The target is a PPPDE domain-containing protein from Postia placenta: MAETEIPSMAAFDDAPDGSSEDASYELNITQSWRGRDYQGGLMPLHWAITVKTASIDGKPVGNVYNAAGNIDSFMYDAPVNVLLQDANWRGNLKICSIPQTYLPELTRLFSEVPVERYNPDWNCQNWVWGAVHALRESGHEALKGFSMRDLRSKMLELLDSWEAGDI

The starting nanobody, numbered sequentially along the chain: QVQLQESGGGLVQAGGSLRLSCAASGRTVSDLFFGWYRQAPGKERELVATINRNGITDYADSVRGRFTIARDNAKNTVYLQMNSLNPEDTAVYYCNALLVSVLTGSSDDYWGQGTQVTVSS

Computed backbone of the complex, before any changes:
Amino acid sequence: MAETEIPSMAAFDDAPDGSSEDASYELNITQSWRGRDYQGGLMPLHWAITVKTASIDGKPVGNVYNAAGNIDSFMYDAPVNVLLQDANWRGNLKICSIPQTYLPELTRLFSEVPVERYNPDWNCQNWVWGAVHALRESGHEALKGFSMRDLRSKMLELLDSWEAGDI
Amino acid sequence: QVQLQESGGGLVQAGGSLRLSCAASGRTVSDLFFGWYRQAPGKERELVATINRNGITDYADSVRGRFTIARDNAKNTVYLQMNSLNPEDTAVYYCNALLVSVLTGSSDDYWGQGTQVTVSS
């Protein structure tokens, strides 16, 4: 029972065409279900920064930026032209808009965000917060006024909305 | 599903060079993240170098400027070029690959059996 208030833009190919330098792209944090660990405990949702660049057969396609792996192997990953939503999707939070001319710089910008290993208090969600900071340092109004606590609270609200069938 | 085979280890004098290879099968190397690790006797395994799907590399401080990781998609192989070797580089070197799910960031780890590098003084 997923429903979105903005389906007309997604359904009508709301990605900018590549011929205009004044086009802008929406950056989101996308969270995905990861299930439970072998002891039955819920794993934290995976967070990634996503940019929708196209709609193919009504499905969002674009670029993903995240820290992938496990505590001993976390590594920056930036897949391009992939499906942005599957059965594990648990909501998007818009963080800012960027001009099309800056889009090619995102892979490099986010490559400079620190990745930690062997730290039980660090995971992909901390990486995403670091990426928000990198965006702010580059002059973008990413999640203006939000703390990490505000971000965690908002992402929980999105999960609750998904569970309720509102999104 | 992914199998990794290291080669290129051996004995070398200090100041010398070696190139390690990690041949992958079961998946193309462009789908995988690679790391080289090493473990000296009595020490913990440590990360040496990584290369992600975008070709972005990172190195441990102890090898930066001396070692280079590279990927050859046509040969389905990852290399570690080791220059200016010193006795402290003596270890078993392991190739590691991660198969990563795009949207969940979850990964499966694959390891080679290791190749010995011995640097004599």

All structures and changes in binding described here are predicted, and none has been measured.

The first trial is R53K+L103R. Arg53 in CDR2 forms a salt bridge with target Asp77 and touches Pro79, while Leu103 in CDR3 rests on target Leu84, Gln85 and Asp86, with a backbone hydrogen bond to Ser32. The modelled interaction gets much weaker, and no reliable pose emerges. Putting a charge against target Leu84 may be costly, but the two mutations can't be separated.

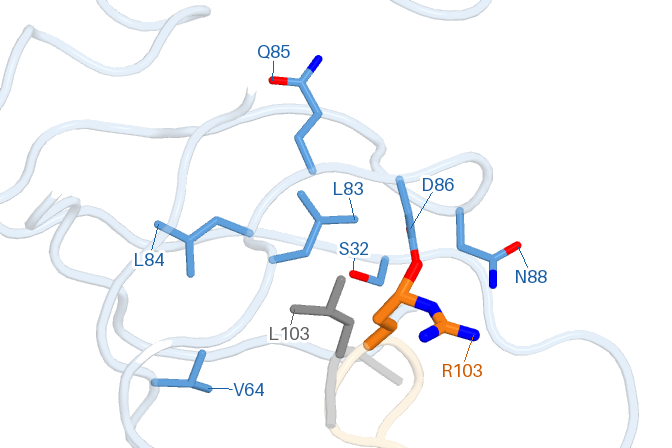
L103R near target Ser32 and Leu84 to Asp86, with the old side chain gray, the new one orange and target residues blue. Dashes in these pictures mark polar contacts in a single prediction; the discussion ignores those that don't recur across predictions.

Next, G105S adds a side chain to a CDR3 glycine that hydrogen-bonds, backbone to backbone, with target Gly69. This weakens the modelled interaction. Ser105 only grazes target Arg34 and His46, and the binder shifts, taking its Thr50 off target Met75. The loop probably needs glycine's small size or backbone freedom to reach Gly69.

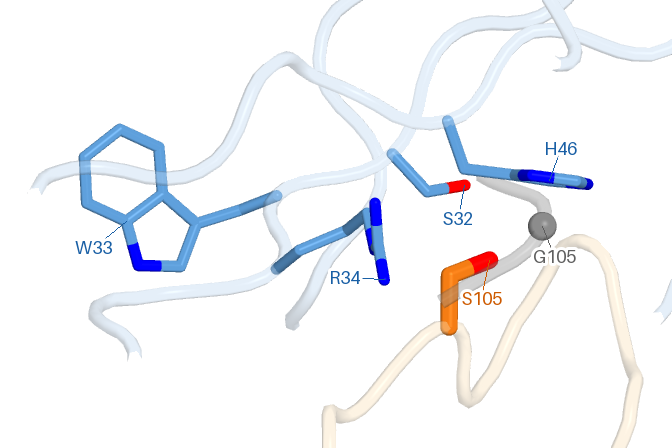
G105S near target Arg34 and His46, with the old binder overlaid on the variant's pose.

S107V replaces a CDR3 serine that hydrogen-bonds to target Asn70. The modelled interaction gets stronger, and this design replaces the start as the incumbent. Val107 lies against target Gly69, and binder Asp109 is no longer close to target Asp72. Nonpolar packing and less charge repulsion plausibly outweigh the loss of the hydrogen bond and of some packing elsewhere.

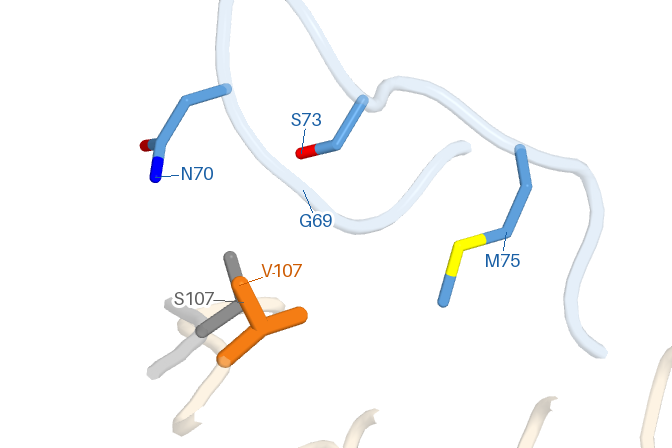
S107V beside target Gly69, Asn70 and Ser73.

S106D changes the neighbouring serine, which has no consistent target contact. The modelled interaction is essentially unchanged, so Ser106 stays. Asp106 does form a salt bridge with target Arg34, but the cost of taking water away from both charges may cancel the benefit.

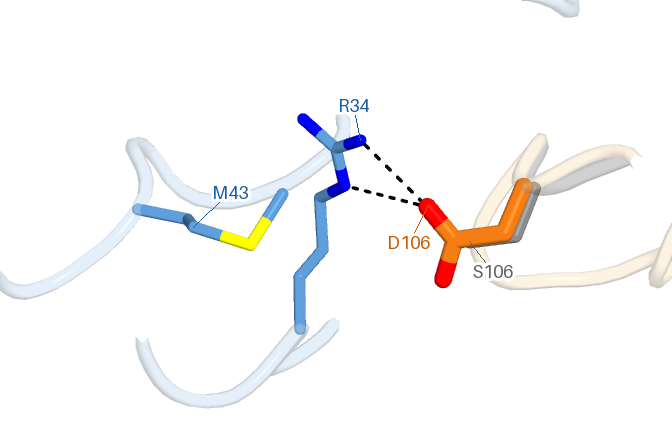
S106D with target Arg34 and Met43.

L103P returns to the CDR3 leucine lying along target Leu84, Gln85 and Asp86. The result is a far weaker modelled interaction. Proline keeps the backbone bond to target Ser32 and still touches Leu84, but loses Gln85 and Asp86. Leucine's reach seems to matter, and proline's ring may also strain the loop.

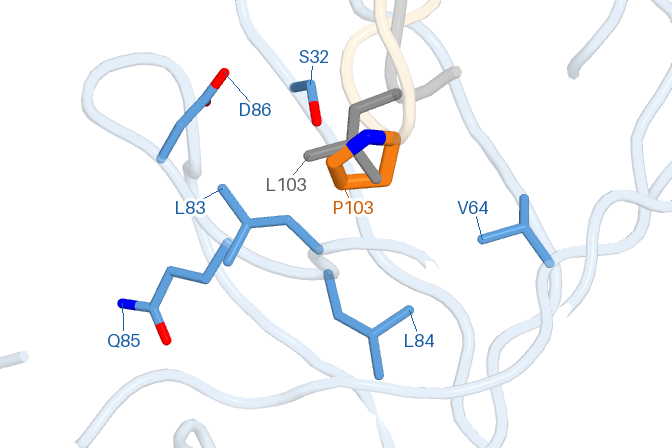
L103P with target Ser32, Leu84, Gln85 and Asp86.

T104V+G105P alters adjacent CDR3 residues whose backbones hydrogen-bond to target His46 and Gly69, respectively. The modelled interaction weakens sharply. In a shifted pose, Val104 meets target Arg34 and Asn88 and Pro105 meets His46, but both hydrogen bonds are gone, as is the one from binder Leu103 to target Ser32. The new packing apparently can't replace that backbone anchoring.

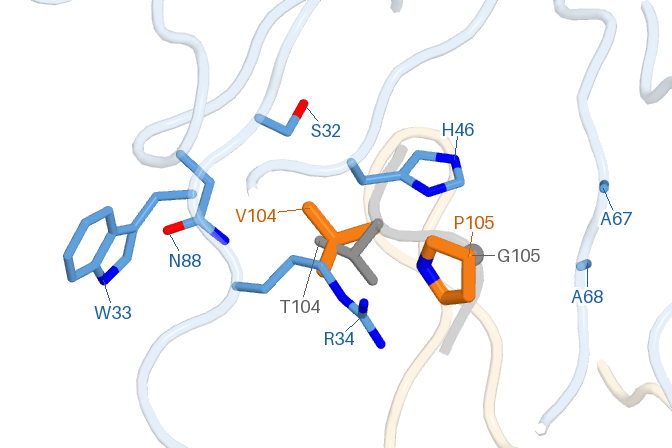
T104V+G105P among target Ser32, Arg34, His46 and Asn88.

In N52W+L98M, CDR2's Asn52 starts out hydrogen-bonded to the backbone of target Tyr76, and CDR3's Leu98 just brushes target Ser73 and Met75. The modelled interaction comes out much weaker. With no dependable pose there are no new contacts to read, though tryptophan may be too bulky for the asparagine's place.

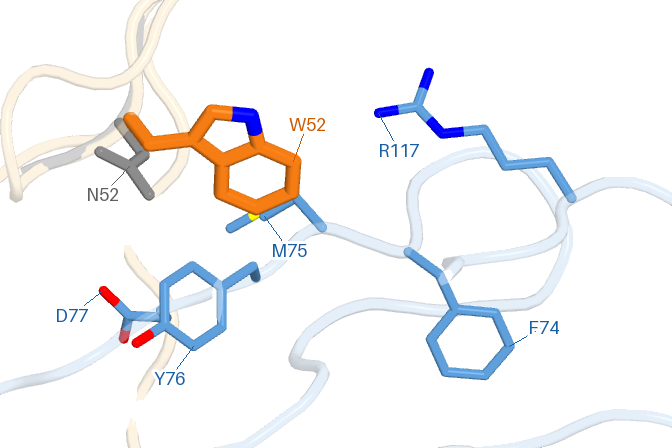
N52W overlaid on the earlier design's pose, near target Met75, Tyr76 and Asp77.

R53S+G105L swaps out the arginine paired with target Asp77 and the glycine bonded to target Gly69. It leaves the modelled interaction far weaker. Ser53 hydrogen-bonds to Asp77 but offers no charge, Leu105 makes only glancing contact, and the displaced binder loses the bond from its Thr104 to target His46. The shift recalls G105S, although either mutation could contribute.

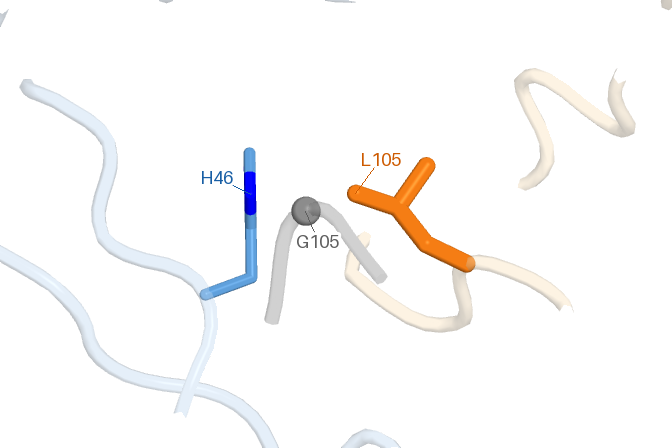
G105L near target His46, with the old binder overlaid on the variant's pose.

T28D+F33A moves to CDR1, where Thr28 has no lasting target contact and Phe33 sits against target Met75. The modelled interaction strengthens, and both mutations join the incumbent. Asp28 stays off the target, Ala33 still touches Met75, and binder Val100 now reaches target Asp77. Removing the ring may let the surfaces settle closer, but this trial doesn't isolate that effect.

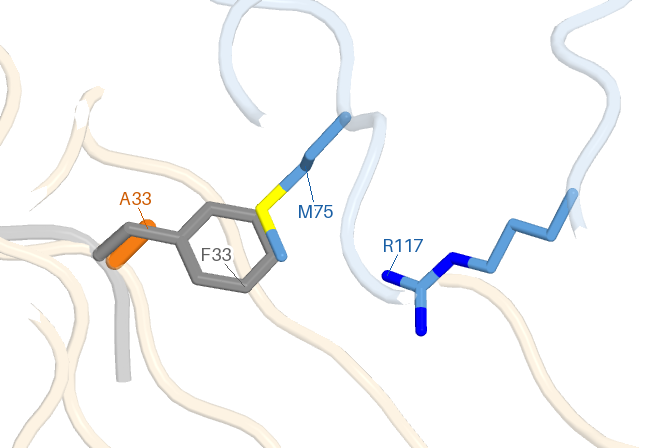
F33A with target Met75 and Arg117.

D28A then removes the new CDR1 charge, which has no partner on the target. The modelled interaction holds about level, and the incumbent keeps Asp28. Ala28 finds no partner either. The charge therefore looks dispensable, which points toward F33A in the previous trial without excluding a benefit from losing Thr28.

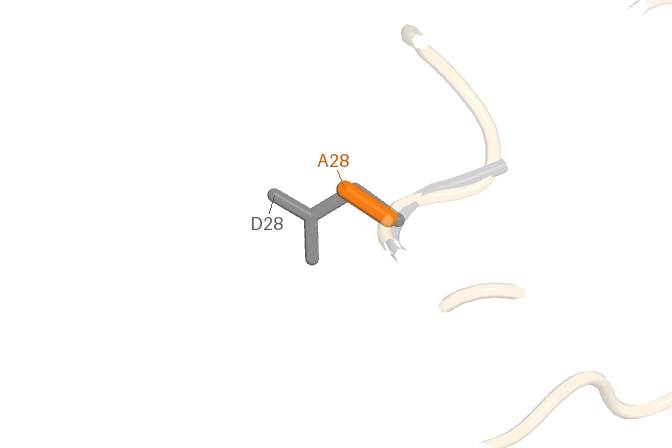
D28A, with no target residue near enough to draw.

L98F+G105R enlarges two CDR3 residues, the leucine that skims target Ser73 and Met75 and the glycine bonded to target Gly69. A much weaker modelled interaction follows, and the binder can't be placed with confidence. That fits a need for glycine at 105, though Phe98 may share the blame.

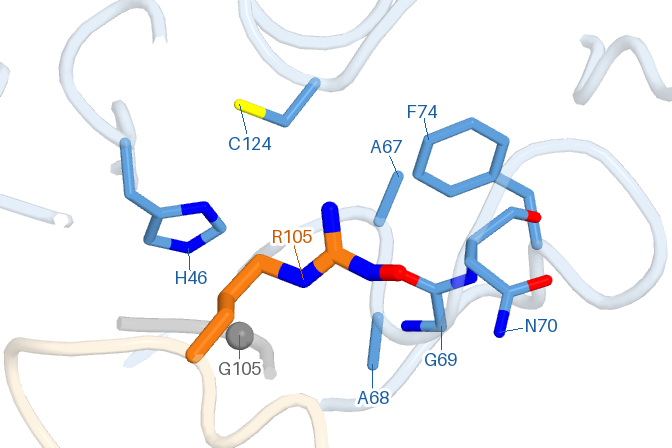
G105R among target His46, Ala68, Gly69 and Asn70.

V29I slightly lengthens a CDR1 side chain that makes no regular contact with the target. The modelled interaction becomes stronger, so Ile29 is carried forward. It also stays off the target, while binder Val102 gains contact with target Val64. An indirect effect on loop positioning is possible, but the contacts at 29 don't explain the gain.

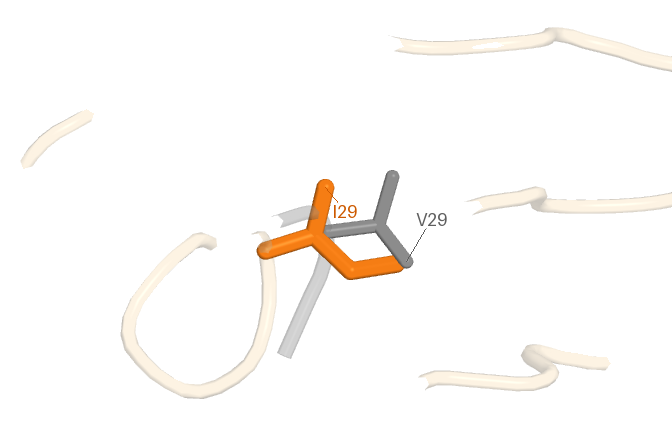
V29I, with no target residue within drawing range.

T50N+N54D changes CDR2, where Thr50 touches target Met75, and Asn54 hydrogen-bonds to the backbone of target Ala78 and touches Thr107. Here the modelled interaction gets far weaker. Asn50 keeps Met75, but Asp54 loses the hydrogen bond and hardly reaches Ala78. A new salt bridge from binder Asp58 to target Arg117 doesn't compensate. Aspartate lacks asparagine's hydrogen-bond donor and may be repelled by target Asp77, though T50N could also hurt.

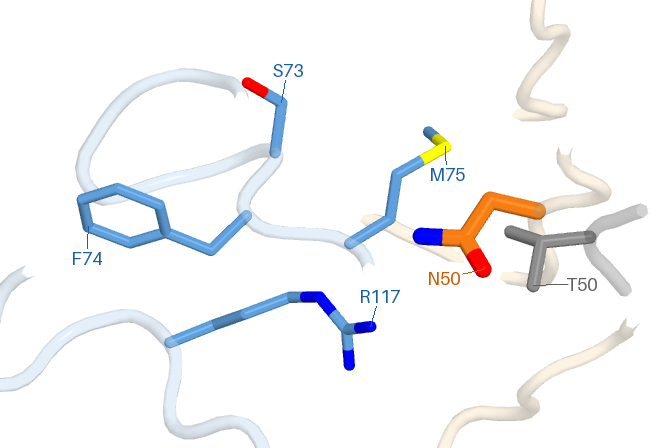
T50N near target Ser73, Met75 and Arg117.

I51L+R53F also falls in CDR2. Ile51 scarcely contacts target Met75, whereas Arg53 pairs with target Asp77 and leans on Pro79. The modelled interaction is greatly weakened, with no trustworthy pose. Loss of the salt bridge is a reasonable suspect, but the earlier lysine variant kept the charge and also fared badly, so arginine's shape or the accompanying mutations may matter too.

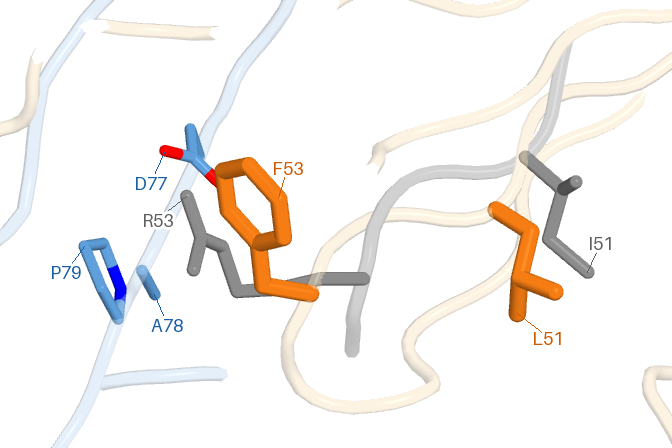
I51L+R53F with target Asp77, Ala78 and Pro79.

V102M replaces the CDR3 valine nestled against target Val64, Pro79 and Val82. This alone makes the modelled interaction much weaker. Methionine retains Pro79 and Val82 but loses Val64, suggesting that this hydrophobic patch suits a compact, branched side chain better than a long, flexible one.

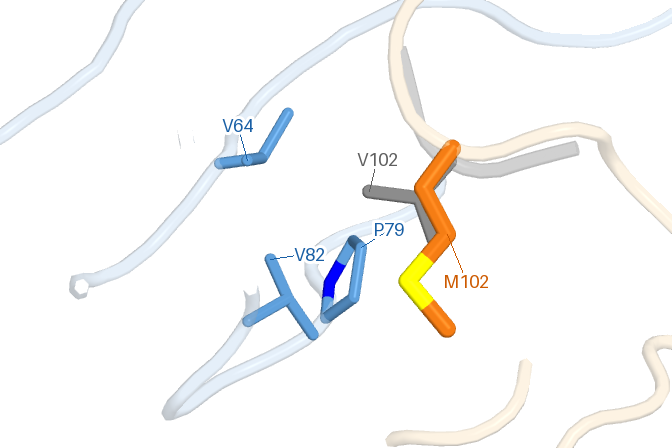
V102M with target Val64, Pro79 and Val82.

N52Y puts an aromatic ring in place of the CDR2 asparagine that touches target Met75 and bonds to the Tyr76 backbone. The modelled interaction gets weaker. The binder adopts a different pose, with Tyr52 against target Trp162. As with the tryptophan variant, a large ring probably doesn't fit the original site.

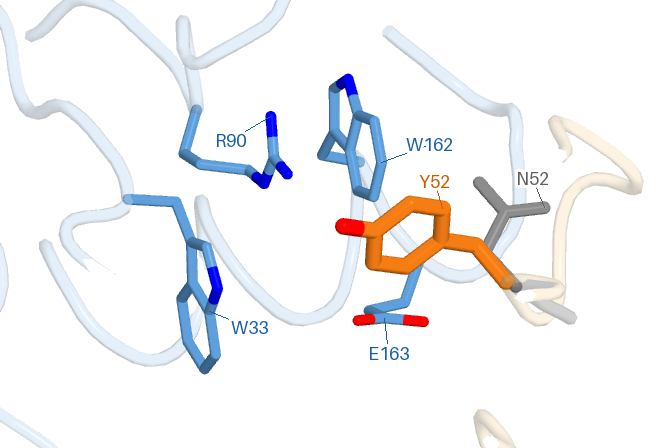
N52Y near target Trp33, Arg90, Trp162 and Glu163, with the old binder overlaid on the variant's pose.

The best design overall is T28D+V29I+F33A+S107V, with a confidently predicted interface and a far stronger modelled interaction than the start: QVQLQESGGGLVQAGGSLRLSCAASGRDISDLAFGWYRQAPGKERELVATINRNGITDYADSVRGRFTIARDNAKNTVYLQMNSLNPEDTAVYYCNALLVSVLTGSVDDYWGQGTQVTVSS

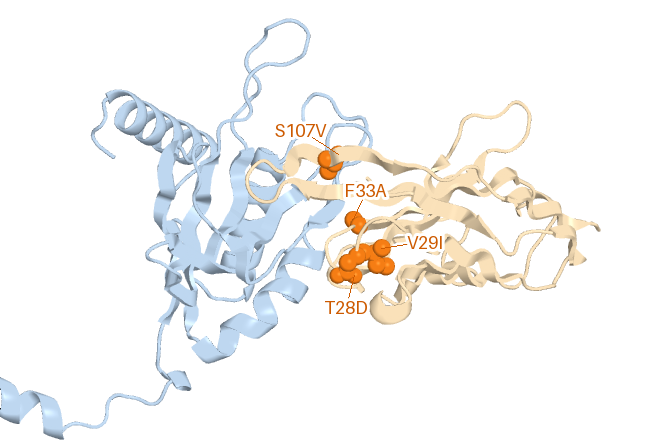
The final complex, with the target pale blue, the binder pale orange and the side chains that differ from the start as orange spheres.

Against this target, the predictions favor a binder anchored through CDR2 and CDR3. In CDR2, that means small amides at 52 and 54 to bond with the target backbone at Tyr76 and Ala78, arginine at 53 for target Asp77, and Thr50 and Ile56 against target Met75 and Tyr76. The evidence for changing 50, 53 or 54 comes only from paired mutations.

In CDR3, they favor a compact valine at 102 for the target's Val64, Pro79 and Val82 patch, leucine at 103 along target Leu84 to Asp86, and valine at 107 over target Gly69. The backbone of binder residues 103 to 105 should stay bonded to target Ser32, His46 and Gly69, with glycine at 105. In CDR1, alanine at 33 is enough to meet target Met75, and isoleucine at 29 seems to help indirectly. The changes to avoid are a side chain at 105, a large ring at 52, methionine at 102 and proline at 103, and an added salt bridge is no guarantee of stronger predicted binding.